The target is chorismate lyase from Nitrospirota.

Target sequence: MENEWLTKEAFWEDCRRNPIDPLLRLLLTSDGTLIRHLESLFLASVKVTIQDQREILIDEEHASRIGIPAGEKGIQRKVWLSAGGGRKVFAVSIFPLSGLKPDFHQEVLLGQKPIGRIIEAQQLPTRRDRLEITRLALPQVAEALGLQPRELFWARRYRLNISDQVSGVIFEAFSPSLFSSSSFSP

Starting minibinder sequence: MTEEEKLKEVLKKVFENAKEQAKTPEDREILVDALRYLQKEGFISKEFGDLLIALIESDKPVTDEDVDAIVEQAKKNPNDMTILKGAAKLKLRQ

Predicted starting complex, target first:
Amino acid sequence: MENEWLTKEAFWEDCRRNPIDPLLRLLLTSDGTLIRHLESLFLASVKVTIQDQREILIDEEHASRIGIPAGEKGIQRKVWLSAGGGRKVFAVSIFPLSGLKPDFHQEVLLGQKPIGRIIEAQQLPTRRDRLEITRLALPQVAEALGLQPRELFWARRYRLNISDQVSGVIFEAFSPSLFSSSSFSP
Amino acid sequence: MTEEEKLKEVLKKVFENAKEQAKTPEDREILVDALRYLQKEGFISKEFGDLLIALIESDKPVTDEDVDAIVEQAKKNPNDMTILKGAAKLKLRQ
């Protein structure tokens, strides 16, 4: 089954035909900072674990989404957001190295803080757009969560514009544990 | 027991745990900042966020009256109720 990314509008229309858990719809379609949503849901701080950070050459798909030439150098960062004693979100960010403000660049290279917290600490204005939503198999993520390799994850991606000077791609995949059925449904 | 009574029982435990997790000033600030962010951006009502923040910042134990007030406020705003039920669902999975 090929990944088909739905725009926010197409996803909303699909939800009218096939209703989903309201919490899932909120998290998938929010313009807001995901960490803050998770902290409010668990009423506890979210732990961020950096799985990997490395310099990459940005491929054509990601370059197209942020409006730069393919093959430019960038930073890819993979993190887990954990709450309630477990991993809840797997996130990948990709930013070009060119155009990063010096203070932001230094914090990213230090690799000690999630990008969203660097943005908040430096009070950098941001704008999120090109939100798309899908379900896809992520075998390595499934393995990390103790799930079958063919487990389908709800995921979203969007462009994060920082200070109108640089844009990155953000990808977020949500653990199924956030959305299982409960006695409190509608 | 009614659905609402079940929800309130779980929520009391959610709020008690939240206060235990927010004992240090640093942890409390993180949680309050998250709630203030959601209020400012319109993801929850101002009234709902204020009730939760007051509960977290208080040194008093969680009371049934606290839970009742929060649930009654959530009935007025679908987004507040979504967050509240979400928190309860996640607690039950622990």

All structures and binding effects described here come from computation, not measurement.

Step 1 pairs p.Phe15Glu with p.Leu92Phe in the binder, and predicted affinity falls far below that of the starting design. Beforehand, Phe15 in helix 1 rests against target Leu43, and Leu92 in helix 5 against target Phe184. The variant cannot be placed reliably on the target, so its contacts are unknown. A charged glutamate beside a leucine is plausibly costly, but the larger ring at position 92 could also contribute. Neither substitution is kept.

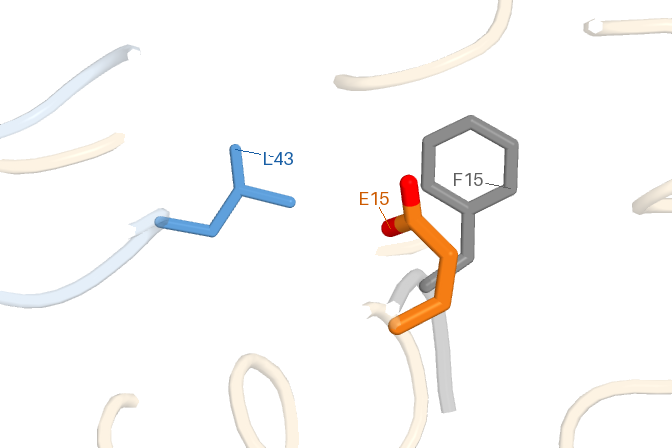
Binder p.Phe15Glu beside target Leu43, with the old side chain in gray, the new one in orange and the target in blue. Throughout, dashed lines are the polar contacts of just the one model drawn; only those that persist from model to model count as bonds in the text.

In step 2, the mutant carrying p.Leu35His and p.Tyr37Phe is expected to bind far more avidly than the starting design. Both positions lie in binder helix 2. Leu35 only grazes target Ser40, whereas His35 sits against it and forms a hydrogen bond. Phe37 stays against target Thr33 and Arg36, but gives up tyrosine's contact with Gly32 and its hydrogen bond to the Thr33 backbone. Giving the serine a polar partner may explain the gain, although the two substitutions are not tested separately. Both are carried forward.

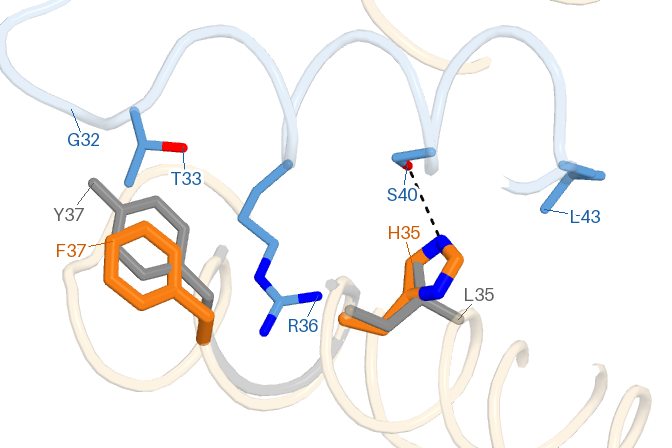
Binder p.Leu35His and p.Tyr37Phe with target Gly32, Thr33, Arg36 and Ser40.

Step 3 is p.Lys85Tyr, and its predicted binding outcome against the best design so far is a wash. In binder helix 5, the lysine's hydrogen bond to the backbone of target Ser185 gives way to a tyrosine contact with target Phe184. Aromatic packing may roughly repay the lost bond. Lys85 stays.

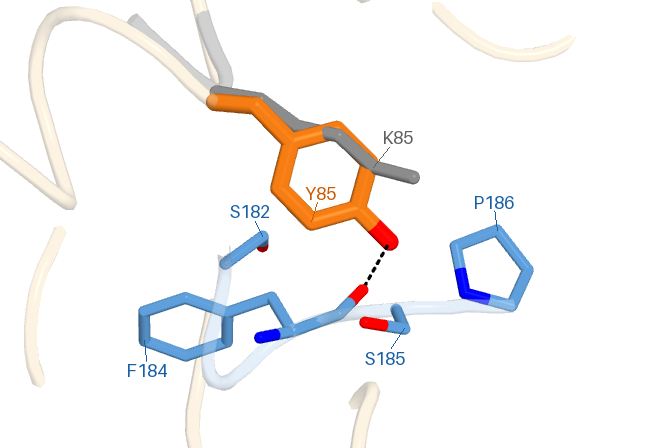
Binder p.Lys85Tyr with target Ser182, Phe184, Ser185 and Pro186.

The step 4 variant, p.Gln21His with p.Lys85Tyr, is predicted to show binding on par with the best design so far. Tyr85 makes the same exchange as before. At position 21 in binder helix 1, neither glutamine nor histidine holds a lasting contact with the target, which fits the lack of any added effect. Neither substitution is adopted.

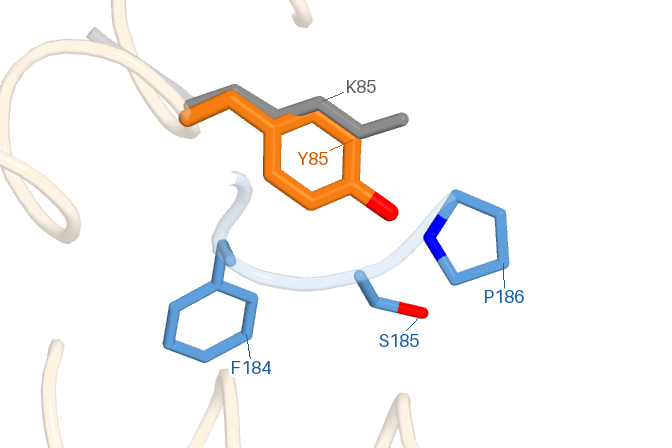
Binder p.Lys85Tyr with target Phe184, Ser185 and Pro186.

Step 5 combines p.Glu3Asp and p.Lys89Tyr. Next to the best design so far, this variant is predicted to bind about equally well. Glu3 in binder helix 1 only brushes target Ser183 and Phe184, and the shorter aspartate loses even that. In helix 5, Lys89 has a salt bridge to target Asp21 and touches Phe184. Tyr89 instead lies against target Phe179 and Ser180 and hydrogen bonds to their backbone. The salt bridge thus appears replaceable when other contacts form, but the pair is not kept.

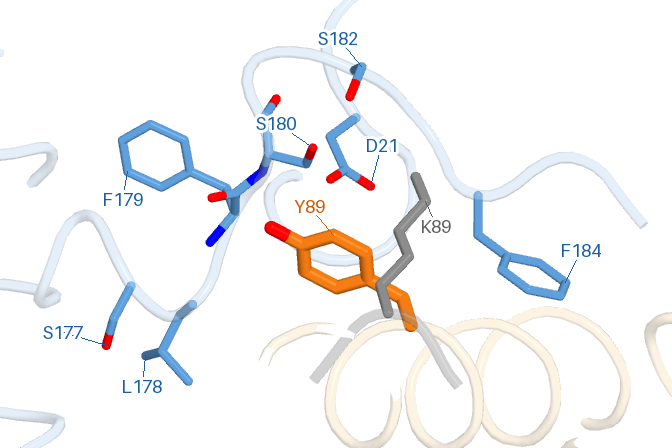
Binder p.Lys89Tyr with target Asp21, Phe179, Ser180 and Phe184.

In step 6, the p.Ile30His variant shows essentially unchanged binding in the model. Ile30 in binder helix 2 touches target Ser45. Histidine preserves that contact and also reaches target Glu39 with a hydrogen bond. An added bond need not be a net gain, perhaps because both polar groups must shed water to make it. Ile30 remains.

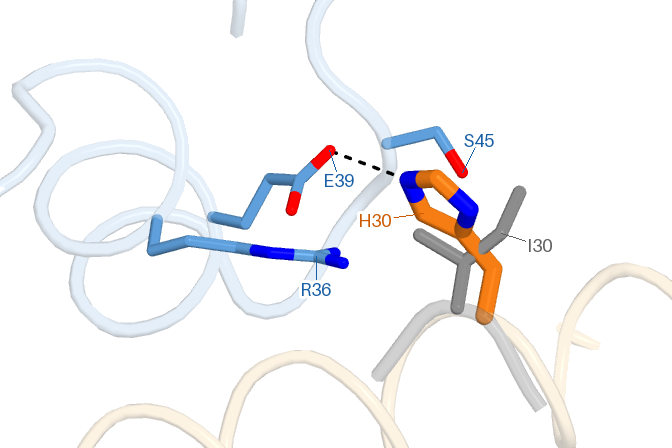
Binder p.Ile30His with target Arg36, Glu39 and Ser45.

Step 7 brings p.Glu3Pro and p.Ala88Ile, with predicted affinity retained from the best design so far. Pro3 loses the glutamate's marginal contacts. In binder helix 5, Ala88 touches target Phe184, yet the larger isoleucine finds no consistent partner, so more hydrophobic bulk does not guarantee more packing. Elsewhere, binder Ala34 gains a contact with target Arg36, possibly offsetting the losses. Both substitutions are set aside.

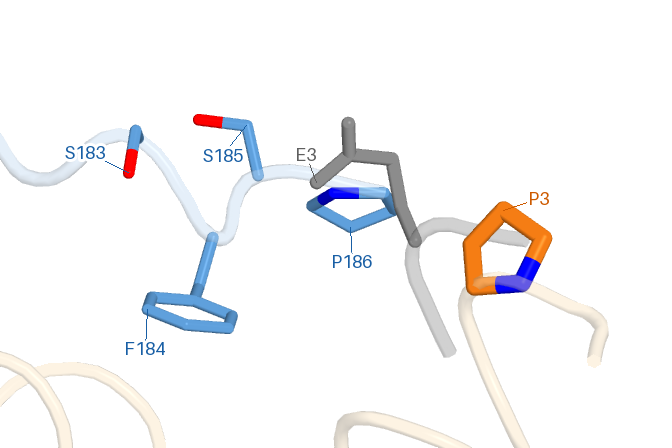
Binder p.Glu3Pro with target Ser183, Phe184, Ser185 and Pro186.

For p.Phe43Asp in step 8, the computed binding outcome is a gain over the best design so far. Phe43, in a binder loop, lies against target Asp31, Gly32 and His37. Aspartate keeps only the His37 contact, while binder Ala34 picks up target Arg36. This single substitution earns the credit despite touching less of the target. A small carboxylate may suit the histidine and its polar surroundings better than a bulky ring does, though no salt bridge is seen. Asp43 is carried forward.

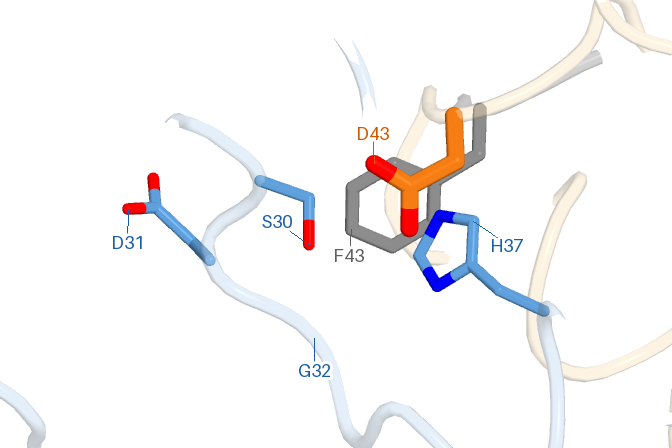
Binder p.Phe43Asp with target Ser30, Asp31, Gly32 and His37.

The p.Glu41Asp variant of step 9 is expected to bind on par with the best design so far. Glu41 in binder helix 2 has no regular partner on the target, and aspartate merely skims target Gly32. Keeping the charge at such a peripheral site probably changes little. Glu41 stays.

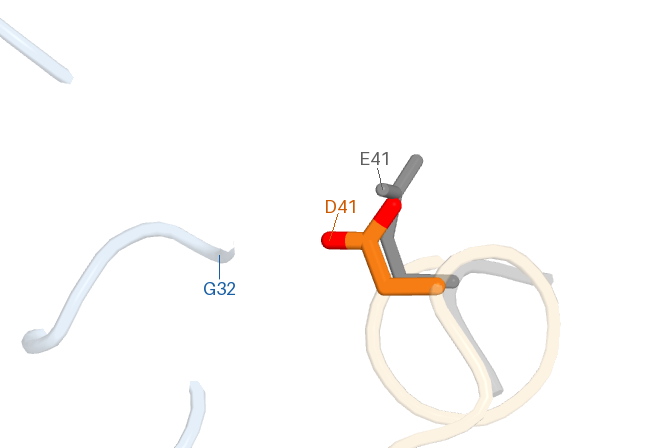
Binder p.Glu41Asp near target Gly32.

Step 10 joins p.Ala34Val to p.Ile83Leu. Next to the best design so far, the variant is predicted to bind worse. Ala34 in binder helix 2 meets target Arg36 and Glu39, and valine adds Ser40. In helix 5, the change from Ile83 to leucine preserves contact with target Leu26 but trades Leu41 for His37. Branched valine may crowd its site or fit the helix poorly, or leucine may pack less well; this step cannot distinguish these. Neither is kept.

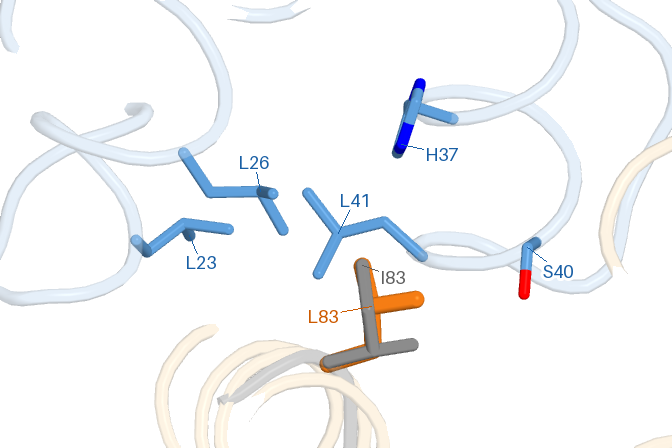
Binder p.Ile83Leu with target Leu26, His37 and Leu41.

In step 11, the p.Leu90Ile variant shows about the same computed binding as the best design so far. From binder helix 5, either isomer nestles against target Leu41 and Phe42, suggesting that this hydrophobic patch accepts both branching patterns. Leu90 is retained.

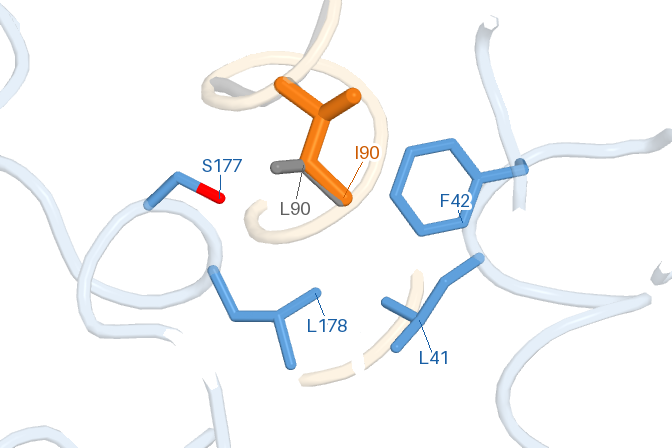
Binder p.Leu90Ile with target Leu41, Phe42, Ser177 and Leu178.

Step 12 introduces p.Ala34Arg and p.Phe37Asn, and predicted affinity is greatly diminished versus the best design so far. Binder Ala34 and Phe37 both adjoin target Arg36, and also touch Glu39 and Thr33, respectively. No dependable bound arrangement emerges for the variant. A long, positive arginine could crowd or repel target Arg36, while asparagine removes a broad aromatic surface. Both substitutions are discarded.

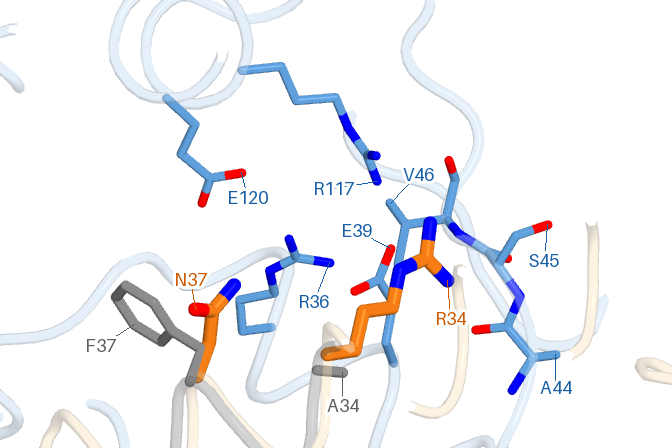
Binder p.Ala34Arg and p.Phe37Asn, laid onto the earlier design's pose, with target Arg36, Glu39, Arg117 and Glu120.

In step 13, the mutant with p.Ala18Glu and p.Ile30Phe is expected to bind far less avidly than the best design so far. Ala18 in binder helix 1 contacts target Leu43, and Ile30 contacts target Ser45; the variant's placement is too uncertain to assign new contacts. As in step 1, glutamate replaces a nonpolar neighbor of target Leu43, hinting that charge is unwelcome there. The bulk of Phe30 is another possible cause. Neither is carried forward.

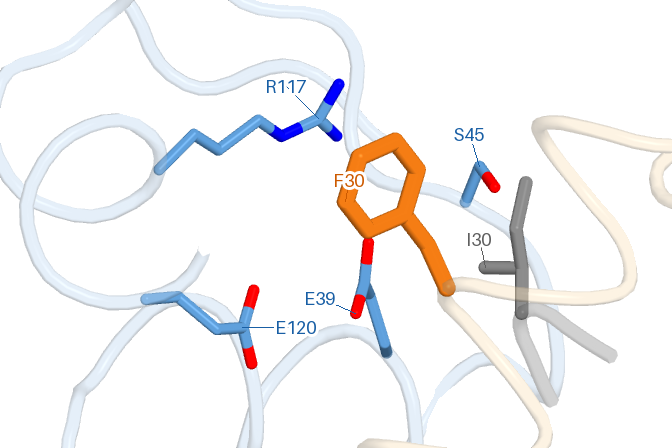
Binder p.Ile30Phe with target Glu39, Ser45, Arg117 and Glu120.

For p.Gly86Leu with p.Arg93Tyr in step 14, the predicted outcome is a large loss of binding against the best design so far. In binder helix 5, Gly86 lightly touches target Leu23 and Leu41, while Arg93 hydrogen bonds to the backbone of target Ser177 and leans on Ser180. The variant yields no trustworthy complex. There may be no room for leucine where glycine sits, and tyrosine may fit poorly in place of flexible arginine. The pair is dropped.

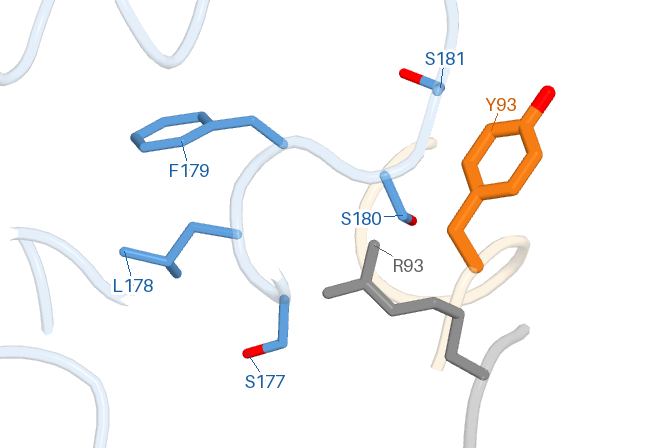
Binder p.Arg93Tyr with target Ser177, Leu178, Phe179 and Ser180.

The step 15 variant, p.Ala34Ser with p.Phe37Tyr, is predicted to bind more strongly than the best design so far. Binder Ser34 remains against target Arg36 and now hydrogen bonds to Glu39. The restored Tyr37 touches target Thr33 and Arg36, just as phenylalanine does. Binder Leu38 also gains target Thr33, while binder Ile83 loses target Leu41. Serine's ability to donate a hydrogen bond with little added bulk is an attractive explanation, but tyrosine may share the credit. Both are carried forward.

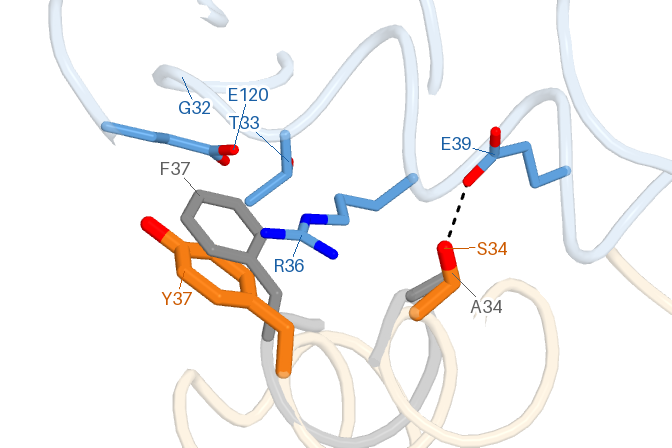
Binder p.Ala34Ser and p.Phe37Tyr with target Thr33, Arg36 and Glu39.

Step 16 combines p.Lys85Arg and p.Arg93Met. Next to the best design so far, the variant binds about equally well in the model. Binder position 85 stays at the fringe, near target Pro186. Met93 lies along target Ser177 and Ser180 without arginine's hydrogen bonds to their backbone, and binder Ile83 gains contact with target Leu26. Those bonds appear dispensable here, so losing arginine's hydrogen bonding is unlikely to explain step 14 by itself. Neither substitution is adopted.

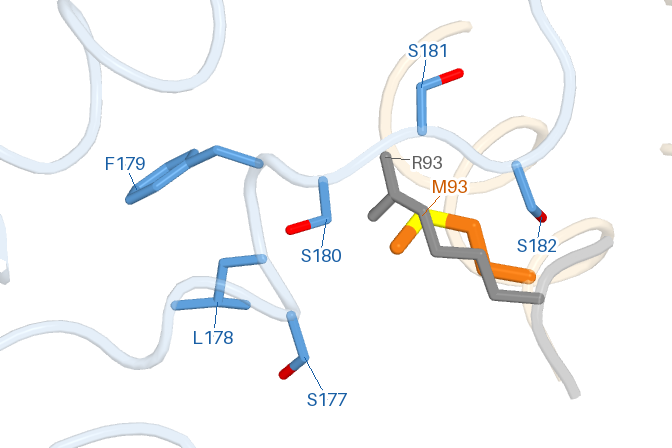
Binder p.Arg93Met with target Ser177, Leu178, Phe179 and Ser180.

In step 17, the variant with p.Gly86Asn and p.Leu92Tyr shows sharply reduced predicted binding relative to the best design so far. Binder Asn86 presses against target Leu23, and Tyr92 fails to hold leucine's contact with target Phe184. Elsewhere, binder Asp43 gains a hydrogen bond to target His37, and binder Leu38 loses target Thr33. A polar amide against a leucine and the lost packing at position 92 are both plausible costs. Neither substitution is kept.

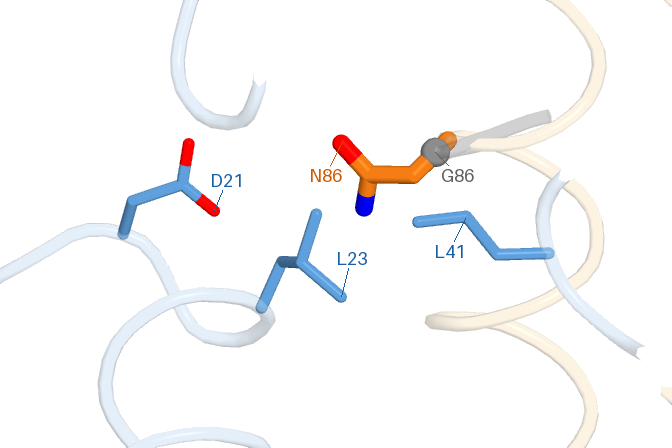
Binder p.Gly86Asn with target Asp21, Leu23 and Leu41.

The best design overall comes from step 15. It differs from the start by p.Ala34Ser, p.Leu35His and p.Phe43Asp, and is predicted to bind far better, with a confidently modelled interface.

Final sequence: MTEEEKLKEVLKKVFENAKEQAKTPEDREILVDSHRYLQKEGDISKEFGDLLIALIESDKPVTDEDVDAIVEQAKKNPNDMTILKGAAKLKLRQ

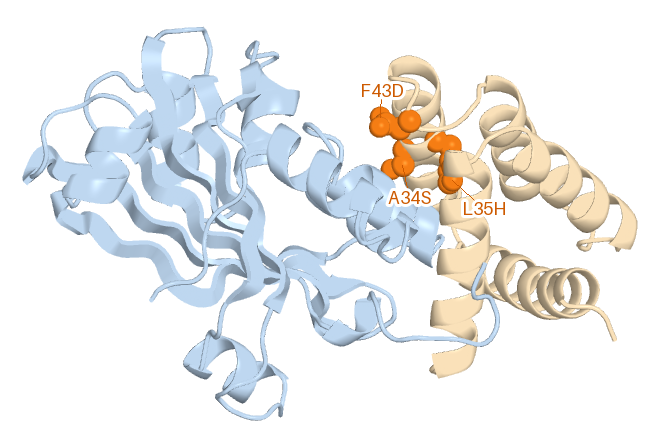
The final complex, with the target in pale blue, the binder in pale orange and the side chains that differ from the start as orange spheres.

The predictions favor a binder with well-placed polar groups in helix 2 and the following loop: a small hydrogen bond donor at position 34 for target Glu39, histidine at 35 for target Ser40, and aspartate at 43 beside target His37. Only the aspartate's benefit is shown in isolation. An aromatic ring at binder position 37, together with Leu38, covers target Thr33 and Arg36.

Around these, the predictions favor preserving nonpolar contacts. Binder Phe15, Ala18 and Leu31 meet target Leu43; binder Leu7, Val10, Ala88 and Leu92 meet target Phe184; and leucine or isoleucine at binder position 90 meets target Leu41 and Phe42. Binder positions 3, 21, 41, 85 and 89 tolerate the substitutions tried.

The cautions all come from paired substitutions, so individual blame remains uncertain. On the binder, the predictions argue against glutamate at 15 or 18, phenylalanine at 30, valine or arginine at 34, loss of the ring at 37, leucine at 83, enlargement of Gly86, phenylalanine or tyrosine at 92, and tyrosine at 93.